Side-chain replacements in a nanobody against Vagococcus Prp

The target is the ribosomal processing cysteine protease Prp from Vagococcus.

Target sequence: MIIANFKEANNRYTFSITGHANFDDIGKDIVCAAVSVLTTAIVNEVNRFGVMHENNDESISFSFIAVQTSQSPTDCHLYRLYEMLKENLQEIERQYPENMKVVLE

Starting nanobody, numbered sequentially along the chain: QVKLQESGGGLVQPGESLTLSCAVSVRTFRSYTMGWYRQAPGKQREMVASINNSGSAANLDSVKGRFTVSRDNTKNTVKLQMNSLKPEDTAIYYCNAFSPRIDDDDVYWGQGTQVTVSS

This is the structural model for those sequences.
């Protein structure tokens, strides 16, 4: 099961994703492929706004500080990317509830 | 306790360079993600650059190619090399640190260092 975590505390926004879908074999797993493409695309854009992600053997994560009412273009873009990732992963969770879980903290 | 102290700010002319340094007092420095934010007068604080615990870095597009963030895990320091400075880079620059782990909410900030690029 893929577990995606979205945490918001003290104006800090944190995304973390771990695990495996176990929908099919490696190379055929459409759930893993969809999550991987989406996550990679968002992470690449987040990097363009100065936020470097963490990637280790078990997880990919990123975190940033923003005020939701901020007029800063950087804060607006980072918040939109974070929300876009959440909404699209929730759509995958809805279609494949045995393989993907989104946790909101 | 995590304590951050910035240095290296000052007054410079457009096109000049500055190196900001952040000294970090913590035993587990290499496990932290380090970042530089700035806040110009009358504006919100914004991310400028960050460097993860493996040494990979990202920059805000508007400073990309001019600013370089680096870390030295033996000296527990993070640096921001700022080249080709412009008046719009005038701000207080803050170093920050946080653990990338989802179960750690703490964010640590330095006191800030003023960078002024004359117009």
């Amino acid at each position: 099961m893929i577990i995606a975590n979205f945490k918001e505390a003290n104006n800090r926004y944190t995304f973390s994703i771990t695990g495996h879908a176990n929908f099919d074999d490696i190379g055929k797993d459409i759930v893993c492929a969809a999550v991987s493409v989406l996550t990679t695309a968002i992470v690449n854009e987040v990097n363009r706004f100065g936020v470097m992600h963490e990637n280790n053997d078990e997880s990919i994560s990123f975190s940033f500080i923003a005020v939701q009412t901020s007029q800063s273009p950087t804060d607006c873009h980072l918040y939109r990317l974070y929300e876009m990732l959440k909404e699209n992963l929730q759509e995958i969770e809805r279609q494949y509830p045995e393989n993907m879980k989104v946790v909101l903290e | 306790q995590v304590k951050l102290q910035e240095s290296g700010g000052g007054l410079v002319q457009p096109g000049e360079s500055l190196t900001l340094s952040c000294a970090v007092s913590v035993r587990t420095f290499r496990s932290y993600t380090m970042g530089w934010y700035r806040q110009a007068p009358g504006k919100q604080r914004e991310m400028v650059a960050s460097i993860n615990n493996s040494g990979s870095a990202a920059n805000l597009d508007s400073v990309k190619g001019r600013f370089t963030v680096s870390r030295d895990n033996t000296k527990n320091t993070v640096k921001l090399q700022m080249n080709s400075l412009k008046p719009e880079d005038t701000a207080i620059y803050y170093c920050n640190a946080f653990s990338p782990r989802i179960d750690d909410d703490d964010v640590y900030w330095g006191q800030g260092t003023q960078v002024t690029v004359s117009s």

All structures and binding effects described here are computed, not measured.

The first variant is S50L+D106Q. Binder Ser50, in CDR2, hydrogen-bonds to the backbone of target Gly50 and Met52, and binder Asp106, in CDR3, bonds through its backbone to target Arg12. Predicted binding falls far below that of the starting design, which remains the running best. No reliable pose emerges. Leucine has no hydroxyl to offer the target backbone, though either replacement could be responsible.

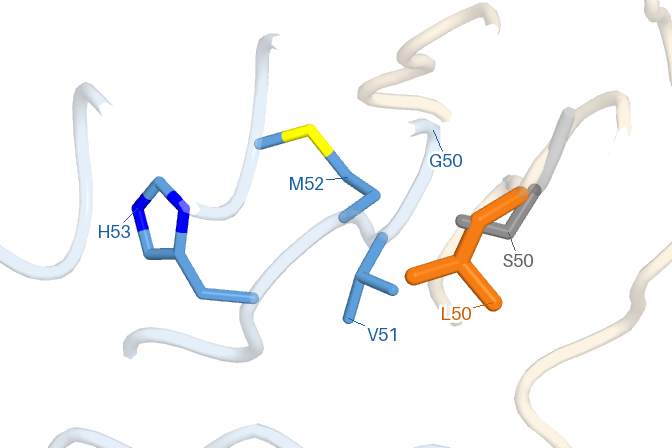
S50L overlaid on the earlier pose near target Gly50 and Met52, with the old side chain gray, the new one orange and target residues blue. In every panel, a dashed line is a polar contact in that particular model; the discussion ignores those that don't recur across predictions.

S50E+N52R changes the same serine and binder Asn52, which lies against target Met52 and Glu54 and bonds to the His53 backbone. The modelled association deteriorates sharply, and the pose is undetermined. Two long, charged side chains may fit poorly where CDR2 runs close to the target backbone.

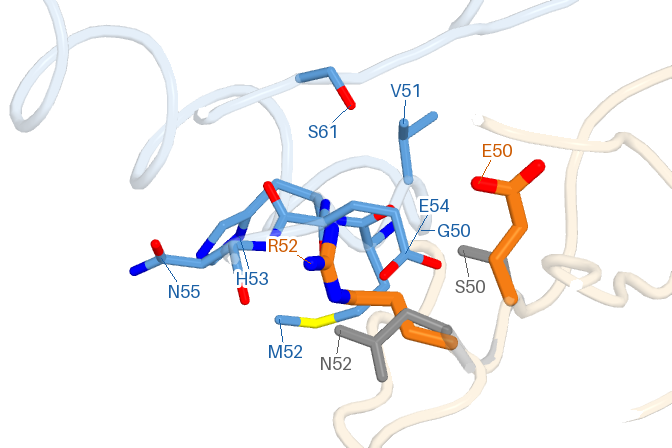
S50E+N52R overlaid on the earlier pose, beside target Gly50 to Glu54.

I51N+N53R also alters CDR2. Ile51 has no steady target contact, while the Asn53 backbone bonds to target Glu54. The predicted interface is far worse, with no dependable placement. Position 51 usually faces the core of a nanobody, so a polar residue there may unsettle the loop.

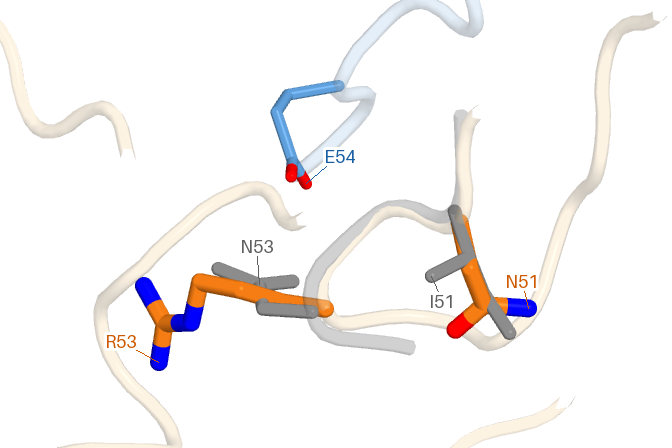
I51N+N53R overlaid on the earlier pose, near target Glu54.

N52I+N53A+S56A replaces both CDR2 asparagines, which contact target Met52 to Glu54, and Ser56, which rests on target Met52. Predicted binding moves upward, and this variant becomes the running best. Binder Ile52 packs against target Met52, His53 and Glu54, Ala56 stays on the methionine, and Ala53 only grazes the glutamate. Elsewhere, binder Gln44 gains bonds to the backbone of target Gln71 and Ser72, and binder Asp105 meets target Ala9. Nonpolar groups plausibly suit the methionine and outweigh the lost asparagine bonds, but no single replacement can take the credit.

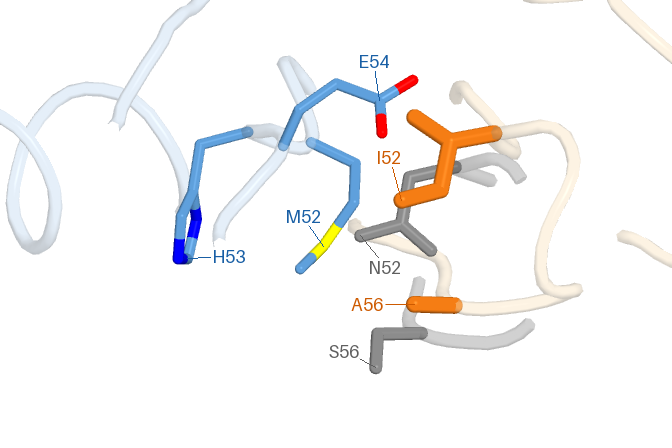
N52I and S56A beside target Met52, His53 and Glu54.

F98I+S99M+P100F rewrites part of CDR3. Phe98 packs on target Arg12 and Ser63, the Ser99 backbone bonds to that arginine, and Pro100 lies on target Glu54. The computed association weakens greatly, and no clear pose remains. Exchanging a small serine and a rigid proline for bulky residues may distort the loop.

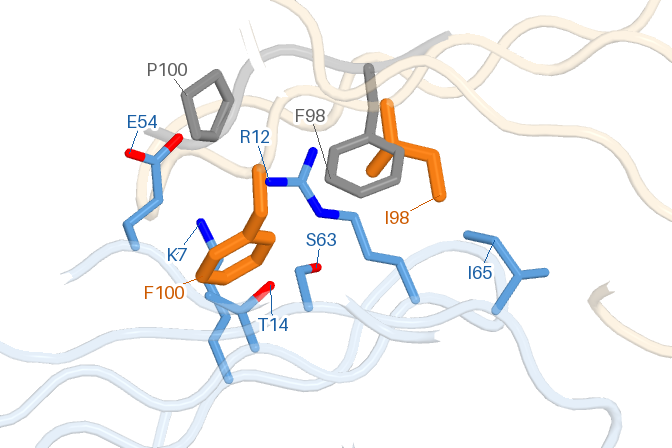
F98I and P100F overlaid on the earlier pose, near target Arg12, Glu54 and Ser63.

In A57T+D105N, binder Ala57 only brushes target Met52, whereas binder Asp105 forms a salt bridge with target Lys7 and touches Ala9. The interface is expected to be far poorer than that of the running best. Thr57 remains marginal. Asn105 keeps the Ala9 contact and hydrogen-bonds to Lys7 and, by its backbone, to target Asn10, but a neutral amide cannot form a salt bridge. Binder Tyr37 and Gln44 also lose hydrogen bonds. The missing charge is a likely contributor, although it is not tested alone.

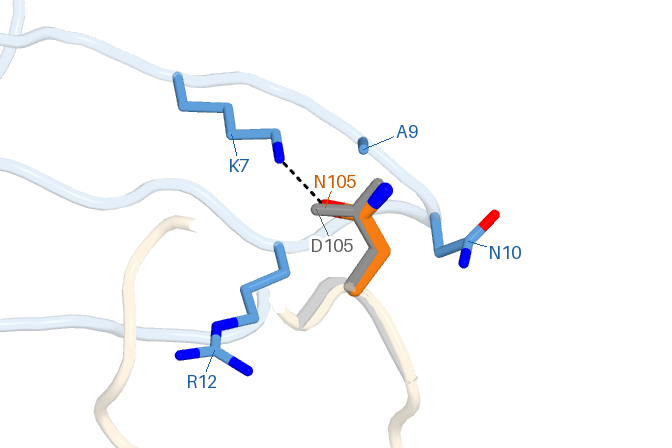
D105N beside target Lys7, Ala9, Asn10 and Arg12.

N59S+I102L pairs a CDR2 change with one in CDR3. Asn59 skims target Asn47, Arg48 and Gly50, and Ile102 packs on target Asn5, Lys7 and Thr14, with a backbone bond to the lysine. Predicted binding rises, so both replacements join the running best. Ser59 is as peripheral as its predecessor. Leu102 keeps the backbone bond but now packs on target Asn5, Thr14 and Ser16. Leucine branches farther from the backbone and may fit these strands better, though Ser59 could also contribute.

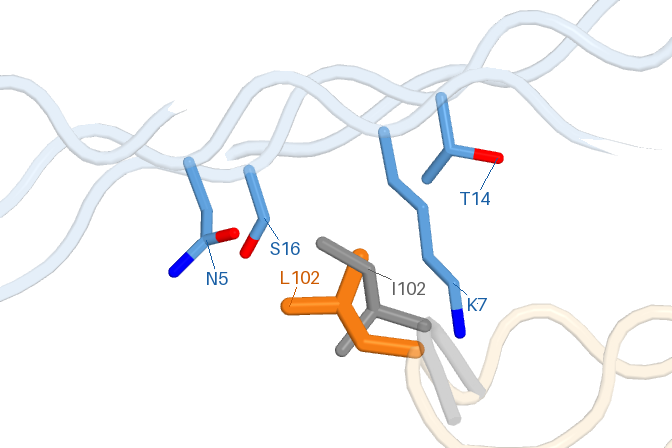
I102L among target Asn5, Lys7, Thr14 and Ser16.

A56L+P100T+R101S replaces the binder's alanine on target Met52, its proline on target Glu54 and an arginine in slight contact with target Arg12. The modelled association deteriorates. Leu56 still meets the methionine, but Thr100 hardly reaches the glutamate, Ser101 has no steady contact, and binder Leu102 leaves target Asn5. Without proline, CDR3 may hold its shape less well.

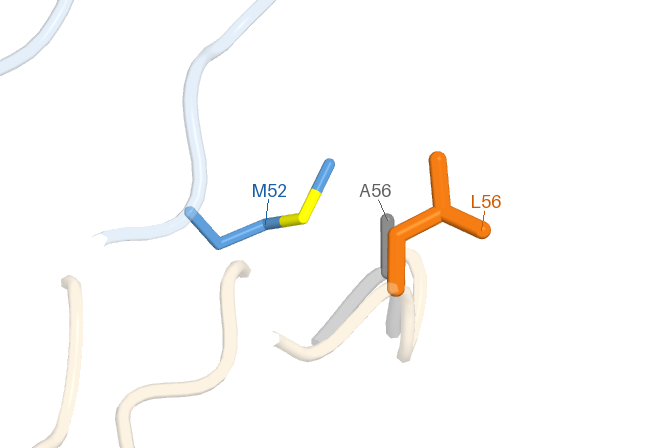
A56L beside target Met52.

F98E+D103G+D106E alters binder Phe98, on target Arg12 and Ser63, and two aspartates that graze target Lys7 and Arg12, respectively. The predicted interface is much worse, with no trustworthy pose. Glutamate might seem a natural partner for arginine, but it gives up the ring's flat packing surface, and glycine may loosen the loop.

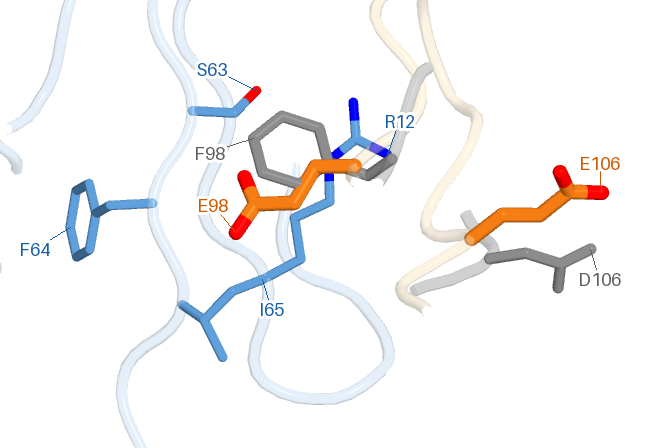
F98E and D106E overlaid on the earlier pose, near target Arg12, Ser63 and Ile65.

S50G+L102D+D106N changes the binder serine bonded to the target backbone, the leucine on target Asn5, Thr14 and Ser16, and the aspartate near target Arg12. Predicted binding drops steeply, and the pose is unresolved. Like leucine and glutamate, glycine lacks the hydroxyl of Ser50, suggesting that small size is not enough. A charge at binder position 102 may add to the cost.

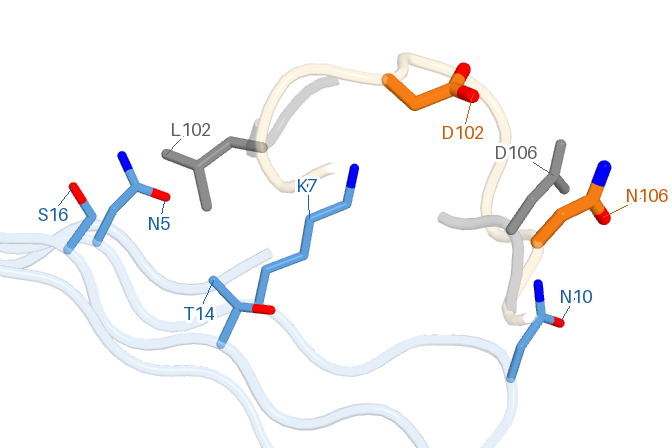
L102D and D106N overlaid on the earlier pose, near target Asn5, Lys7, Thr14 and Ser16.

S99L+P100L+L102F enlarges three CDR3 residues, which contact target Arg12, Glu54 and the patch around Thr14, respectively. The computed association is far weaker, and the binder finds no convincing position. The extra bulk may crowd the loop or change its course.

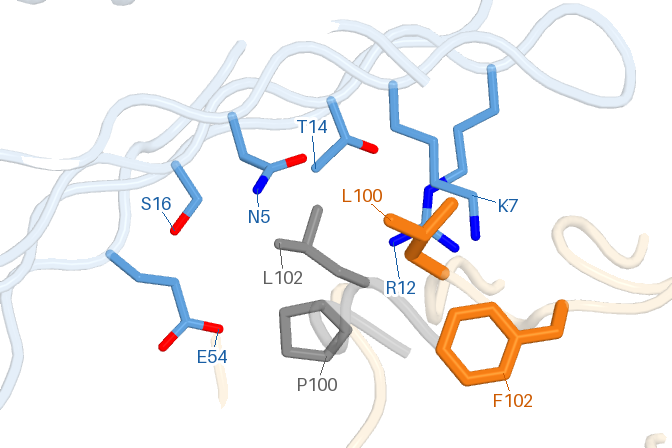
P100L and L102F overlaid on the earlier pose, near target Asn5, Thr14 and Glu54.

A56D+N96P replaces binder Ala56, on target Met52, and binder Asn96, which lightly touches target Ile65. The interface is predicted to be far worse, with no settled pose. Aspartate puts a charge against a nonpolar side chain, and proline may disrupt the strand entering CDR3.

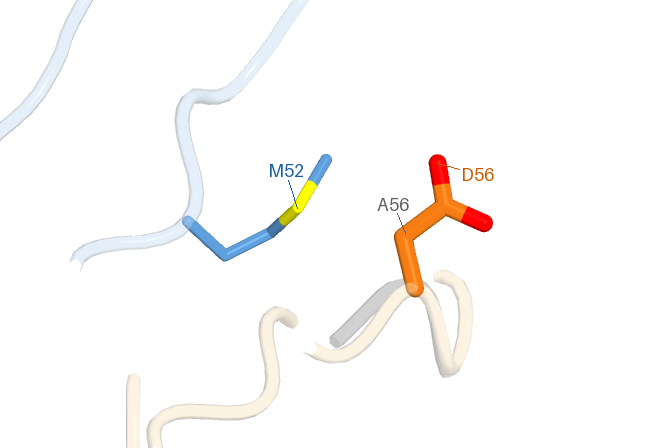
A56D overlaid on the earlier pose, beside target Met52.

In I52F+A57K+S99T, binder Ile52 packs on target Met52 and Glu54, Ala57 brushes that methionine, and the Ser99 backbone bonds to target Arg12. Modelled binding moves sharply downward. All three new residues are larger, so crowding is possible, but without a reliable pose the cause stays open.

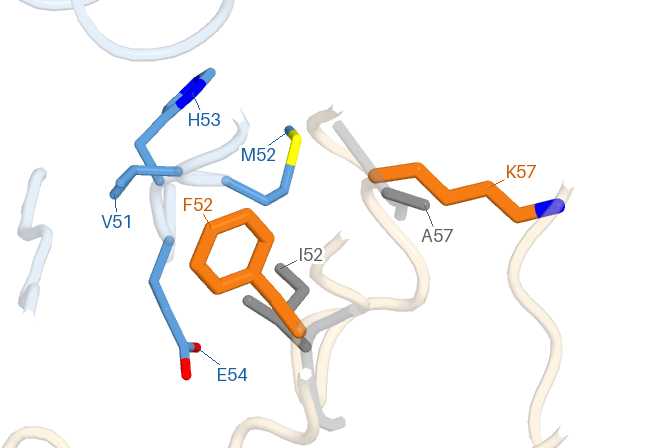
I52F and A57K overlaid on the earlier pose, beside target Val51 to Glu54.

F98I+L102N replaces the binder's ring on target Arg12 and Ser63 and its leucine on target Asn5, Thr14 and Ser16. The predicted association deteriorates. Ile98 retains only the arginine contact, Asn102 keeps just its backbone bond to target Lys7, and binder Pro100 leaves target Glu54. Reduced packing probably explains the decline. Since a pose survives here, F98I alone is unlikely to explain its loss in F98I+S99M+P100F.

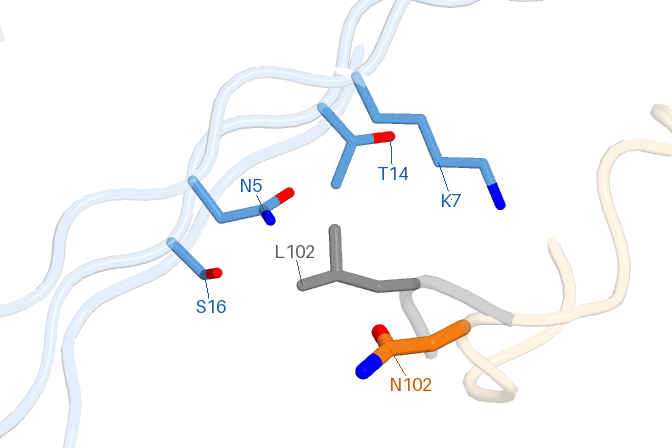
L102N beside target Asn5, Lys7, Thr14 and Ser16.

R101K+D105E changes binder Arg101, at the fringe of target Arg12, and binder Asp105, which pairs with target Lys7 and touches Ala9. The predicted interface is about equal to that of the running best, which is kept. Lys101 stays marginal, while Glu105 preserves both contacts and adds packing on Lys7. Set beside the asparagine variant, this suggests that charge matters more than length at position 105.

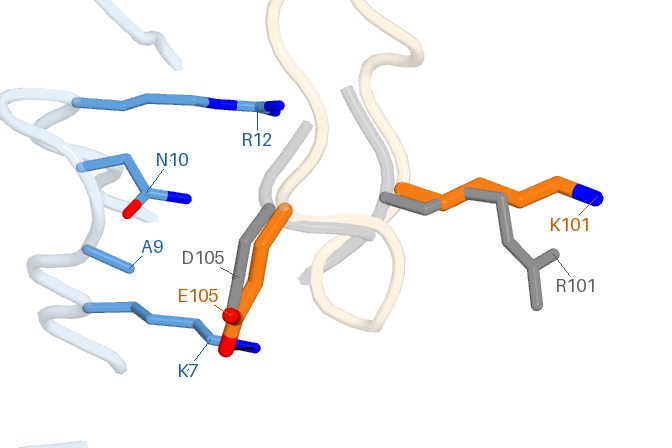
R101K+D105E near target Lys7, Ala9 and Arg12.

S99E+D105W alters the binder residues that hold target Arg12 by a backbone bond and target Lys7 by a salt bridge. Predicted binding falls a long way, and no credible pose results. Tryptophan cannot supply the negative charge, and glutamate may be too large for position 99.

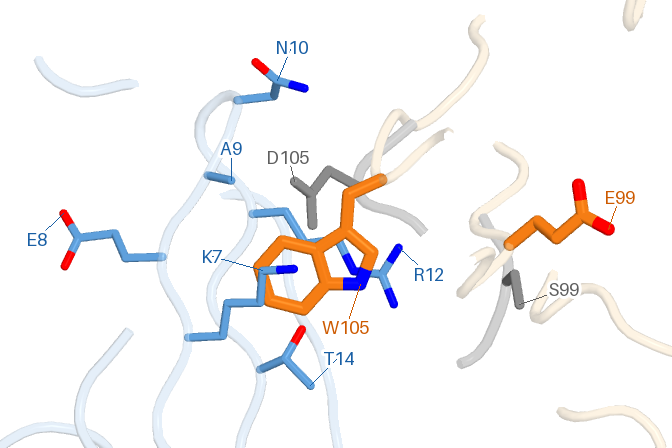
S99E+D105W overlaid on the earlier pose, near target Lys7, Ala9 and Arg12.

The best design overall carries N52I+N53A+S56A+N59S+I102L. It is predicted to bind far better than the starting nanobody, with moderate confidence in the modelled interface.

Final sequence: QVKLQESGGGLVQPGESLTLSCAVSVRTFRSYTMGWYRQAPGKQREMVASIIASGAAASLDSVKGRFTVSRDNTKNTVKLQMNSLKPEDTAIYYCNAFSPRLDDDDVYWGQGTQVTVSS

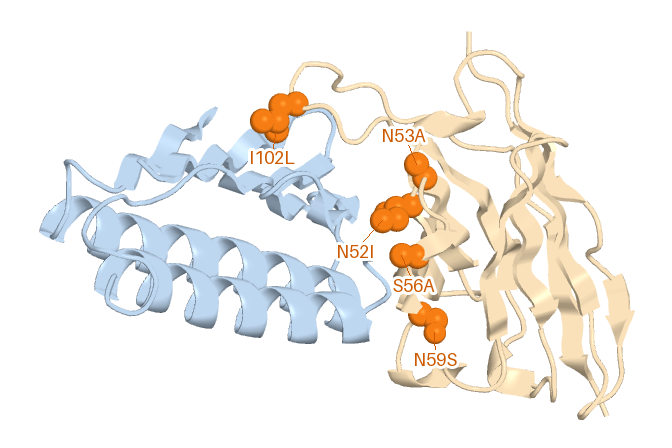
The final complex, with the target pale blue, the binder pale orange and the changed side chains as orange spheres.

Along target Gly50 to Glu54, the predictions favor serine at binder position 50 for backbone hydrogen bonding, and modest nonpolar residues around the target's Met52, namely binder Ile52, Ala56 and Ala58. In CDR3 they favor Phe98 against target Arg12 and Ser63, a small Ser99, a rigid Pro100, leucine at 102 on target Asn5, Thr14 and Ser16, and either acidic residue at 105 facing target Lys7.

The framework supplies further modelled contacts, none tested by replacement. Binder Tyr37 and Trp109 meet target Ile65, binder Met47 covers target Gly50 and Val51, binder Gln44 bonds to target Ser70 and Gln71, binder Leu60 rests on target Phe49, and binder Asp61 pairs with target Arg48.

The predictions disfavor charged or aromatic side chains at binder position 52, a charge at 56, polar or aromatic ones at 102, an uncharged residue at 105, and every tested departure from Ser50, Phe98, Ser99 or Pro100. Because all variants combine replacements, these preferences are inferences from groups of changes.